# An antibody interface on a DUF3263 domain-containing protein

The binder covers a largely helical surface of a DUF3263 domain-containing protein from Actinomycetes. At its centre, one helix presents hydrophobic side chains alongside an arginine and a glutamine. A short loop and charged residues from the preceding helix border this patch, and a helix near the C-terminus extends it.

Target sequence: MLSAQDRAALDLEARFWHFAGTKEMAIRRELGESPIRHYQRVVRLLGDPEAIAYAPMTCARLRAVLERRQRRVA

Starting antibody Fv: VH: DVQLQESGPSLVKPSQTLSLTCSVTGDSVTSDYWSWIRKFPGNRLEYMGYVDSNGNTVYNPSLKSRISITRDTSKNQYYLDLNSVTTEDTATYYCANDDGEYWGQGTLVTVSA VL: DIVLTQSPATLSVTPGNSVSLSCRASQSVIFLFHWYQQKSHESPRLLIKAVSTRVSGIPSRFSGSGSGTDFTLSINSVETEDFGMYFCQQLFTDIGTFGGGTKLEIK

Predicted structure:
């Protein structure tokens, strides 16, 4: 079962964020987490079947972003 | 404008408790994760642990029974207690937000008889 | 635990030349990875967060790249103010470990 904090993190990621600074402020204010700990949680959740079932499109988008970051090195 | 400042003794005797305060201005101690990091002679950095926005803590296993990180939300401060110190605990101690964006100036603590 | 191995330990460079500093992780840290500069008698200064994102106020001659286990900090046209220690940090685990550092010194 996903925790309330896990669900809140996925819900925040489901929103559109135009600027990283605004997103990081929302992470601190709404989730009570440092941005790096939030991203640590998100990375863990992308491997969790319950998280994928909860927010399948958000998880798919985030996995695609992570895969692009891993391929960006020339 | 976030600023962090360490305070506490610069000399501690072996077997005593090392106690440091980090004063945070420009942000709430409840709005972030806050860390203690130390730098040993020879430029080795060690991440000691953090306190989260709810007051929960995570500690480096190498320090687990000796370390305590606490906070006082009314003073906007967080603290390091390291019990039973030895000369091997001589280091410069830093407080920082966990993302590493803001660091205190560092305080050298010498453990010596 | 995740071990970060920085190489070389010391890098001597003439100002105006470009350098690359390496940090290798013992297992993948995805993008949860930072670079710091620390000059003598100063606190660490965050240069690059999340592999490649330059922190506000950091000169554009600094750039980060890499993924998974292999990470590079590049400094184009080194200036005299750039000499000092450079550390990498992973934040994939709760206890965010640091590399052993690279000393950048004048040749």

All structures and binding outcomes described here come from computational prediction, and none has been measured experimentally. Binder residues carry H: or L: for the heavy or light chain and are numbered sequentially along each chain, while target residues have no prefix.

In the starting design, the heavy chain meets R28 and the stretch from G32 to R37, largely through acidic and aromatic side chains. The light chain covers I36, Y39, Q40 and V43 and reaches L66, R69 and Q70.

## The surroundings of R37 and R28

Trial 1 introduces L:D94I, which gives a better predicted binder. The aspartate in CDR-L3 forms a salt bridge with R37; isoleucine gives this up but keeps the backbone hydrogen bond. Elsewhere, L:I30 and L:F92 settle against V43, and L:T53 gains a hydrogen bond to R69. Because H:D98 also pairs with R37, a second acid may be dispensable. This design becomes the current lead.

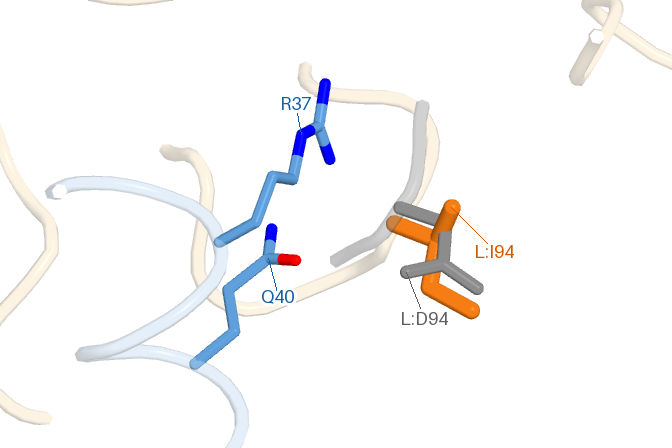
L:D94I beside R37 and Q40, with the old side chain in gray, the new one in orange and target residues in blue. Only one of the repeated predictions is pictured each time, with dashes for its possible hydrogen bonds; the text follows the consensus of the predictions, so the two can differ.

Trial 2, H:S31R, is a poorer predicted binder than the current lead. The CDR-H1 serine only grazes R28, and arginine finds no stable partner. The contacts of L:I30 with V43 and L:T53 with R69 also disappear. Added positive charge near R28 may be unfavourable.

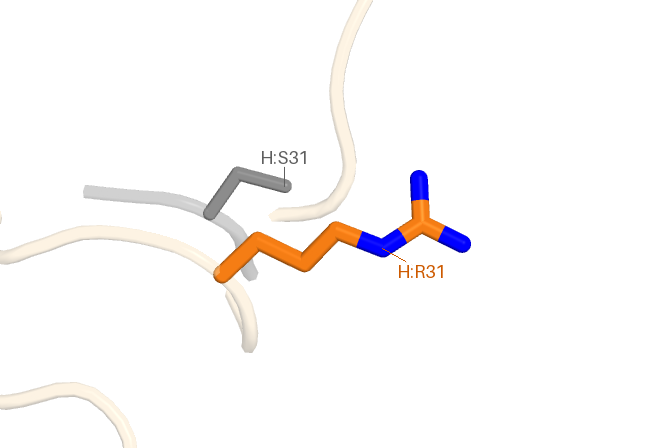
H:S31R, with no target residue near enough to be drawn.

Trial 3 combines H:Y50K/L:I30Y/L:F92M/L:I94N and yields a much poorer predicted binder. In CDR-H2, a ring lying against R37 gives way to a lysine of like charge, while L:N94 loses the backbone bond to that arginine. L:M92 still meets V43, and L:Y30 extends to L66 and Q70. Disruption around R37 is a plausible cause, although no substitution is isolated.

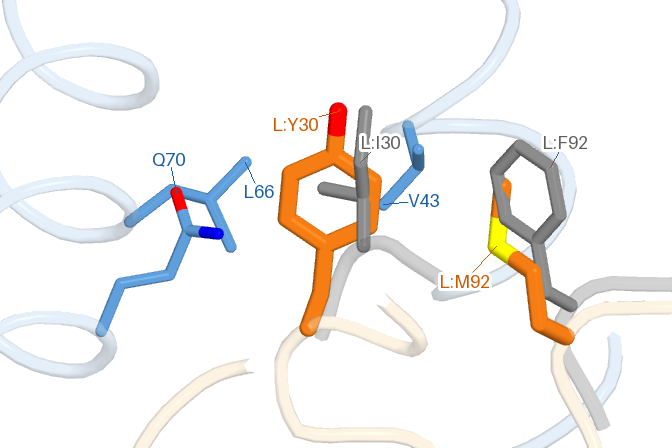
L:I30Y and L:F92M with V43, L66 and Q70.

With H:D99E/L:I30L, trial 4 produces a poorer predicted binder. The longer acid in CDR-H3 retains its contacts with P35 and I36 but loses the salt bridge to R28. In CDR-L1, leucine keeps V43 and adds Q70, while nearby L:L32 loses its packing against Y39 and Q40. Either loss could contribute.

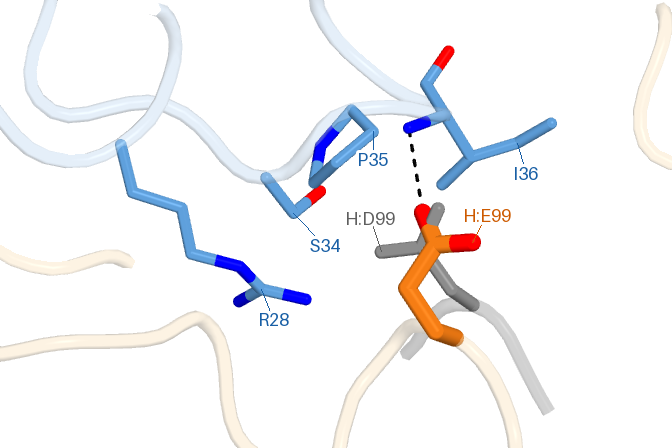
H:D99E with R28, S34, P35 and I36.

Trial 5, H:Y50L/L:V29S/L:T93K/L:I94Y, is a far poorer predicted binder. In the current lead, H:Y50 and L:I94 contact R37, the L:T93 backbone bonds to Q40, and L:V29 lightly brushes Q70. The variant cannot be placed reliably on the target, so its contacts offer no explanation.

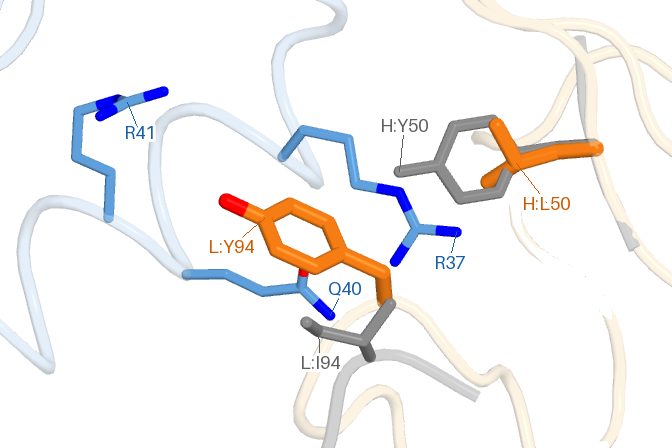
L:I94Y and H:Y50L with R37, Q40 and R41.

## The loop from G32 to S34

A much poorer predicted binder results from H:Y33D/L:I30G in trial 6. The CDR-H1 tyrosine lies across E33, S34 and R37; aspartate gains hydrogen bonds to S34 but no longer reaches R37. Glycine removes the side chain that meets V43, and L:F31 loses V43 too. Both an acid beside E33 and reduced hydrophobic cover may be costly.

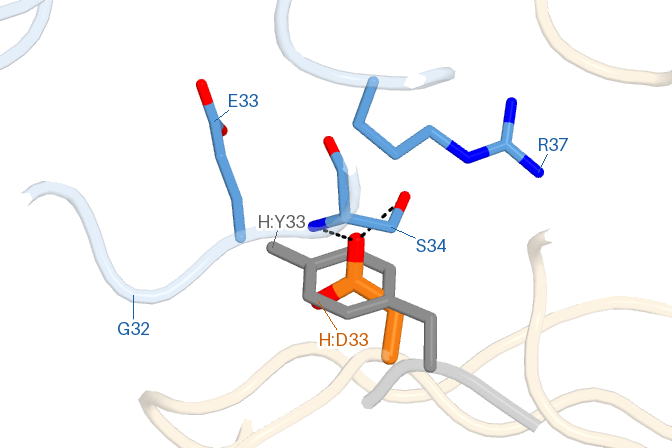
H:Y33D with G32, E33, S34 and R37.

Trial 7 makes H:Y33G/H:D99E/H:E101D/L:L91Q, and the result is a better predicted binder. Glycine relinquishes the tyrosine's contacts, and H:D98 now packs against S34 and hydrogen-bonds to it. H:E99 holds P35 and I36, while L:Q91 preserves the leucine's contacts with I36 and Q40. Both altered acids lose their salt bridges to R28, but the shorter H:D101 also withdraws from the like-charged E24.

Relief of that repulsion, or more room at the loop, may explain the gain, though the effects cannot be separated. All four substitutions pass into the current lead.

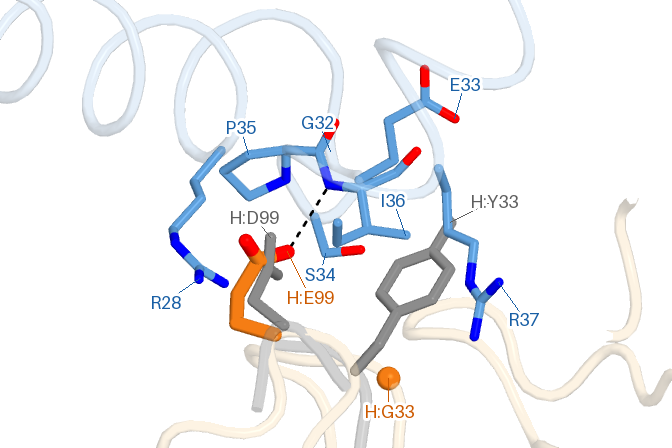
H:D99E and H:Y33G with R28 and the stretch from G32 to R37.

In trial 8, H:S53Q/L:I94L gives a better predicted binder. The CDR-H2 glutamine packs against G32, replacing the serine's hydrogen bond to that residue's backbone. Leucine similarly exchanges a backbone hydrogen bond to Q40 for packing against it. A closer steric fit at either site could be responsible, and both substitutions are carried forward.

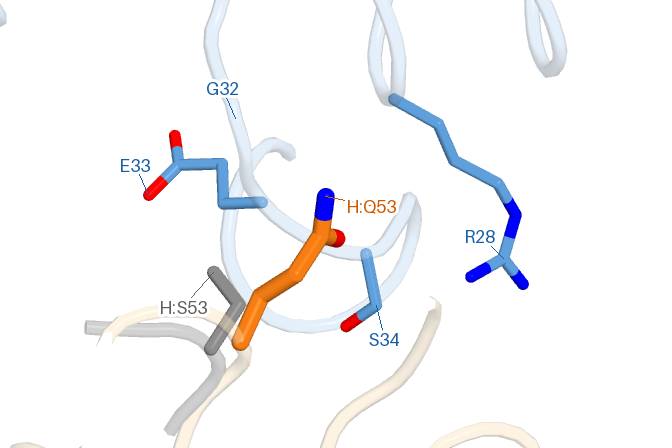
H:S53Q with R28, G32, E33 and S34.

## Q40 and the C-terminal helix

The single substitution L:L32N in trial 9 makes a much poorer predicted binder. This CDR-L1 leucine rests against Y39 and Q40. Asparagine instead contacts I36 and bonds to its backbone, while H:E99 loses its own bond there. New contacts elsewhere, including a salt bridge from H:E99 to R28, do not compensate, suggesting that this part of the helix needs a nonpolar partner.

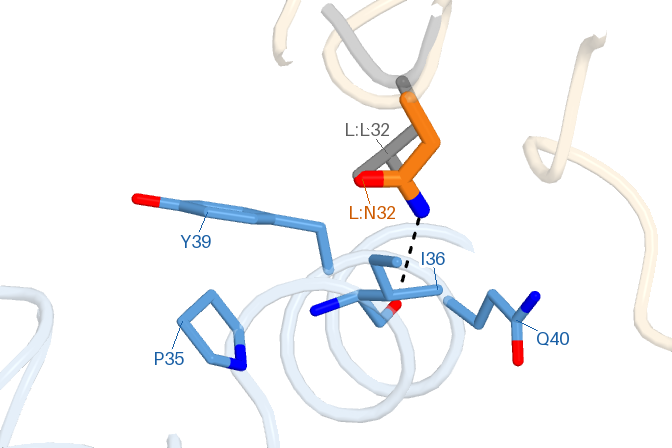
L:L32N with P35, I36, Y39 and Q40, the previous binder superimposed on the new pose.

Trial 10, L:T93L/L:L94D, is a poorer predicted binder. L:L93 loses the threonine's backbone hydrogen bond to Q40, and L:D94 makes such a bond in place of the leucine's packing. The result agrees with trial 1 in disfavouring aspartate, but the neighbouring substitution could equally account for it.

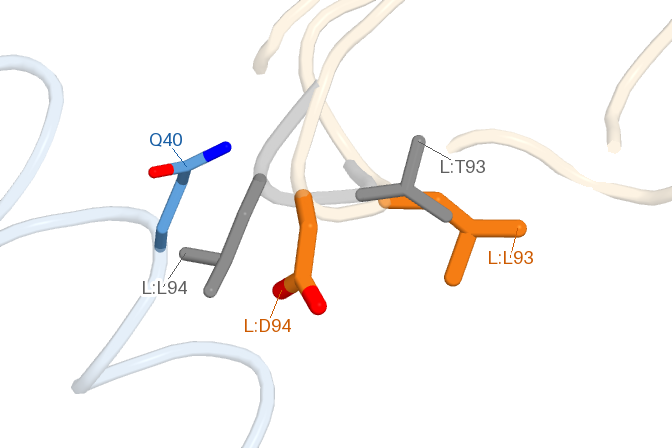
L:L94D and L:T93L beside Q40.

Trial 11 brings together H:S31V/H:Y50L/L:I30R/L:S52L, producing a far poorer predicted binder. Beforehand, H:Y50 packs against R37 and L:I30 against L66, while the serines make only marginal contact. No dependable arrangement of the new complex emerges. Trial 5 shares both this behaviour and H:Y50L, which casts suspicion on that substitution without isolating it.

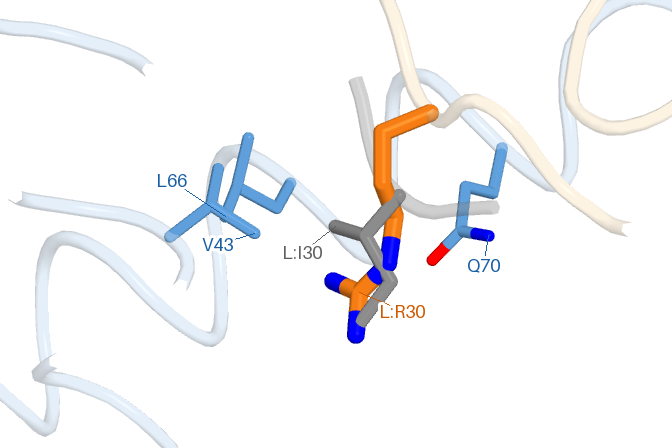
L:I30R with V43, L66 and Q70.

The pair L:V29Y/L:T53V in trial 12 leaves a poorer predicted binder. The backbone bond from L:V29 to Q70 disappears, and tyrosine supplies no lasting contact. In CDR-L2, valine resembles threonine in shape but lacks its hydroxyl, and the hydrogen bond to R69 is lost. L:F31 also shifts from Y39 and R69 to Q70, so the cost may involve packing as well.

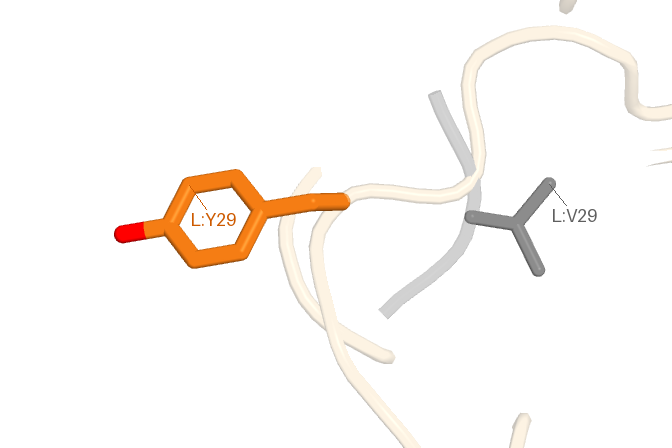
L:V29Y, with no target residue within drawing distance.

Trial 13 changes only L:T93I and gives a much poorer predicted binder. Like leucine in trial 10, isoleucine loses the backbone bond to Q40. L:L94 also leaves Q40, and L:T53 loses its bond to R69. Since the threonine contacts the target through its backbone, its side chain may act indirectly by shaping CDR-L3.

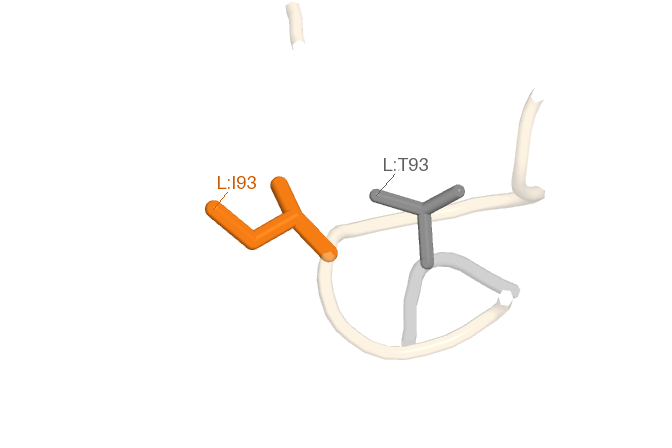
L:T93I, with no target residue close enough to appear.

For trial 14, H:Q53A/L:I30Y, the outcome is a poorer predicted binder. Alanine scarcely reaches G32, and tyrosine meets V43 where isoleucine meets L66. The salt bridge from L:K49 to E24 is lost, as are light-chain hydrogen bonds to R69 and Q70. The larger ring may displace the light chain, although the loss at G32 could also matter.

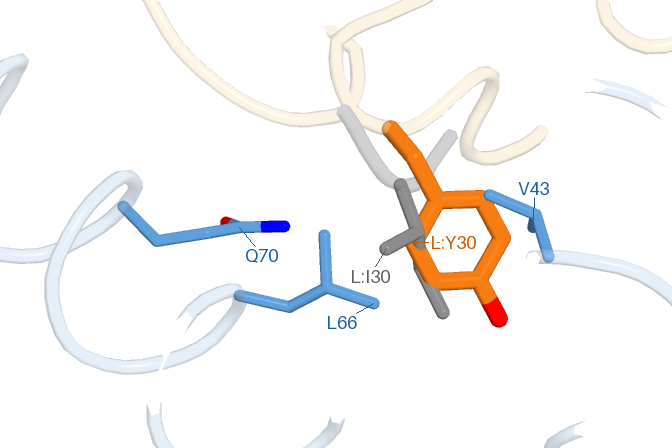
L:I30Y with V43, L66 and Q70.

## The heavy-chain acids

Trial 15, H:D32E/H:D98Y, is a far poorer predicted binder. In the current lead, H:D32 pairs with R28, while H:D98 pairs with R37, bonds to S34 and packs against I36. The variant has no trustworthy modelled position on the target. Replacing the small, closely engaged acid with a bulky neutral ring seems the likelier cause.

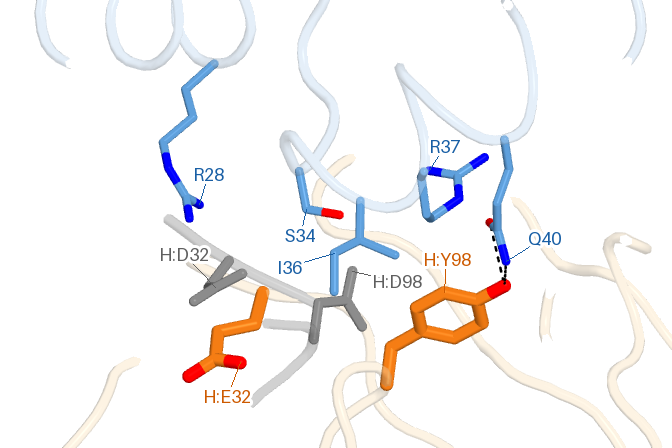
H:D98Y and H:D32E with R28, S34, I36, R37 and Q40.

Combining H:D32E/L:S52R in trial 16 yields a poorer predicted binder. Glutamate preserves the salt bridge to R28, whereas the CDR-L2 arginine replaces a barely engaged serine and sits close to R72, where repulsion is plausible. The milder decline also suggests that H:D32E alone does not explain trial 15.

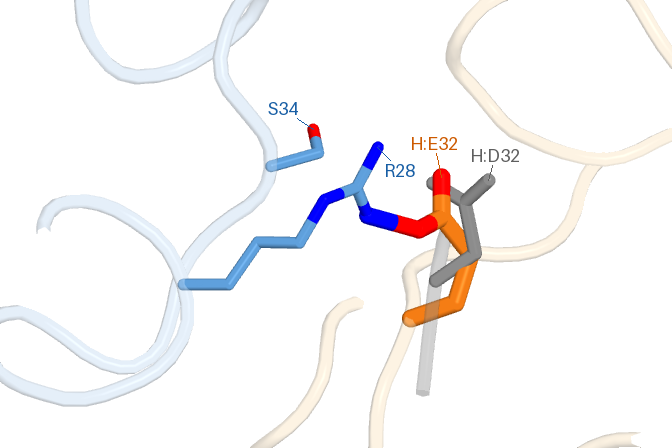
H:D32E with R28 and S34.

The reversion H:E99D in trial 17 gives about as good a predicted binder as the current lead, which is retained. Aspartate recovers the salt bridge to R28 and, like glutamate, packs against P35 and I36 and bonds to the I36 backbone. The extra bridge appears to bring little net benefit, which hints that the gain in trial 7 arises from its other substitutions.

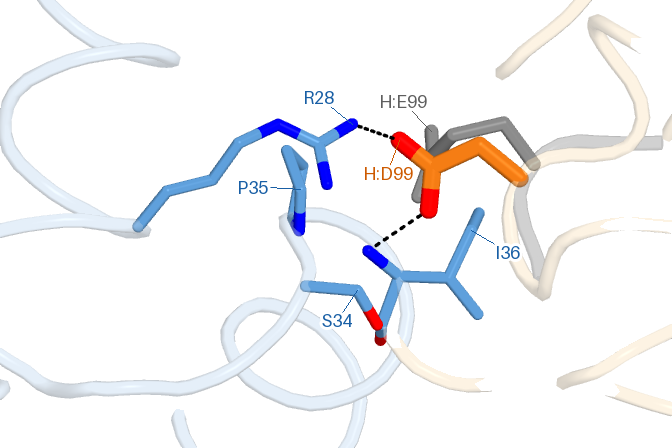
H:E99D with R28, S34, P35 and I36.

## The interface as a whole

The best design overall comes from trial 8 and is a much better predicted binder than the start, with a confidently modelled interface. It carries H:Y33G/H:S53Q/H:D99E/H:E101D/L:L91Q/L:D94L.

Final design: VH: DVQLQESGPSLVKPSQTLSLTCSVTGDSVTSDGWSWIRKFPGNRLEYMGYVDQNGNTVYNPSLKSRISITRDTSKNQYYLDLNSVTTEDTATYYCANDEGDYWGQGTLVTVSA VL: DIVLTQSPATLSVTPGNSVSLSCRASQSVIFLFHWYQQKSHESPRLLIKAVSTRVSGIPSRFSGSGSGTDFTLSINSVETEDFGMYFCQQQFTLIGTFGGGTKLEIK

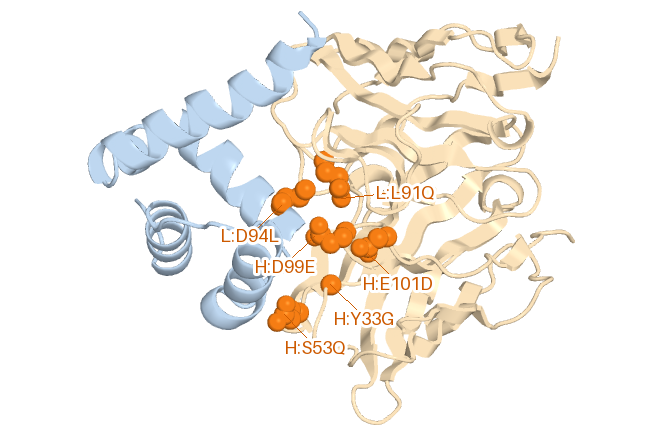
The final complex, with the target in pale blue, the binder in pale orange and side chains that differ from the start as orange spheres.

On the central helix, the predictions favour a hydrophobic side chain at L:32 against Y39 and Q40, threonine at L:93 with its backbone bonded to Q40, and an aliphatic residue over aspartate at L:94. Single substitutions support each of these preferences. At H:99, either acid serves against P35 and I36.

The remaining preferences rest on combined substitutions and are less certain. Around R37, the predictions favour a small acid at H:98 and an aromatic ring at H:50. They also favour glycine at H:33, aspartate at H:101 and glutamine at L:91 as a set, and accommodate glutamine at H:53 against G32. Along the C-terminal helix, they favour keeping L:V29, L:I30 and the hydroxyl of L:T53.

The models argue against positive charge close to R28, R37 or R72, a polar replacement for L:L32, and bulk at H:98. They also give no reason to pursue every available salt bridge, since several are lost as predicted binding improves.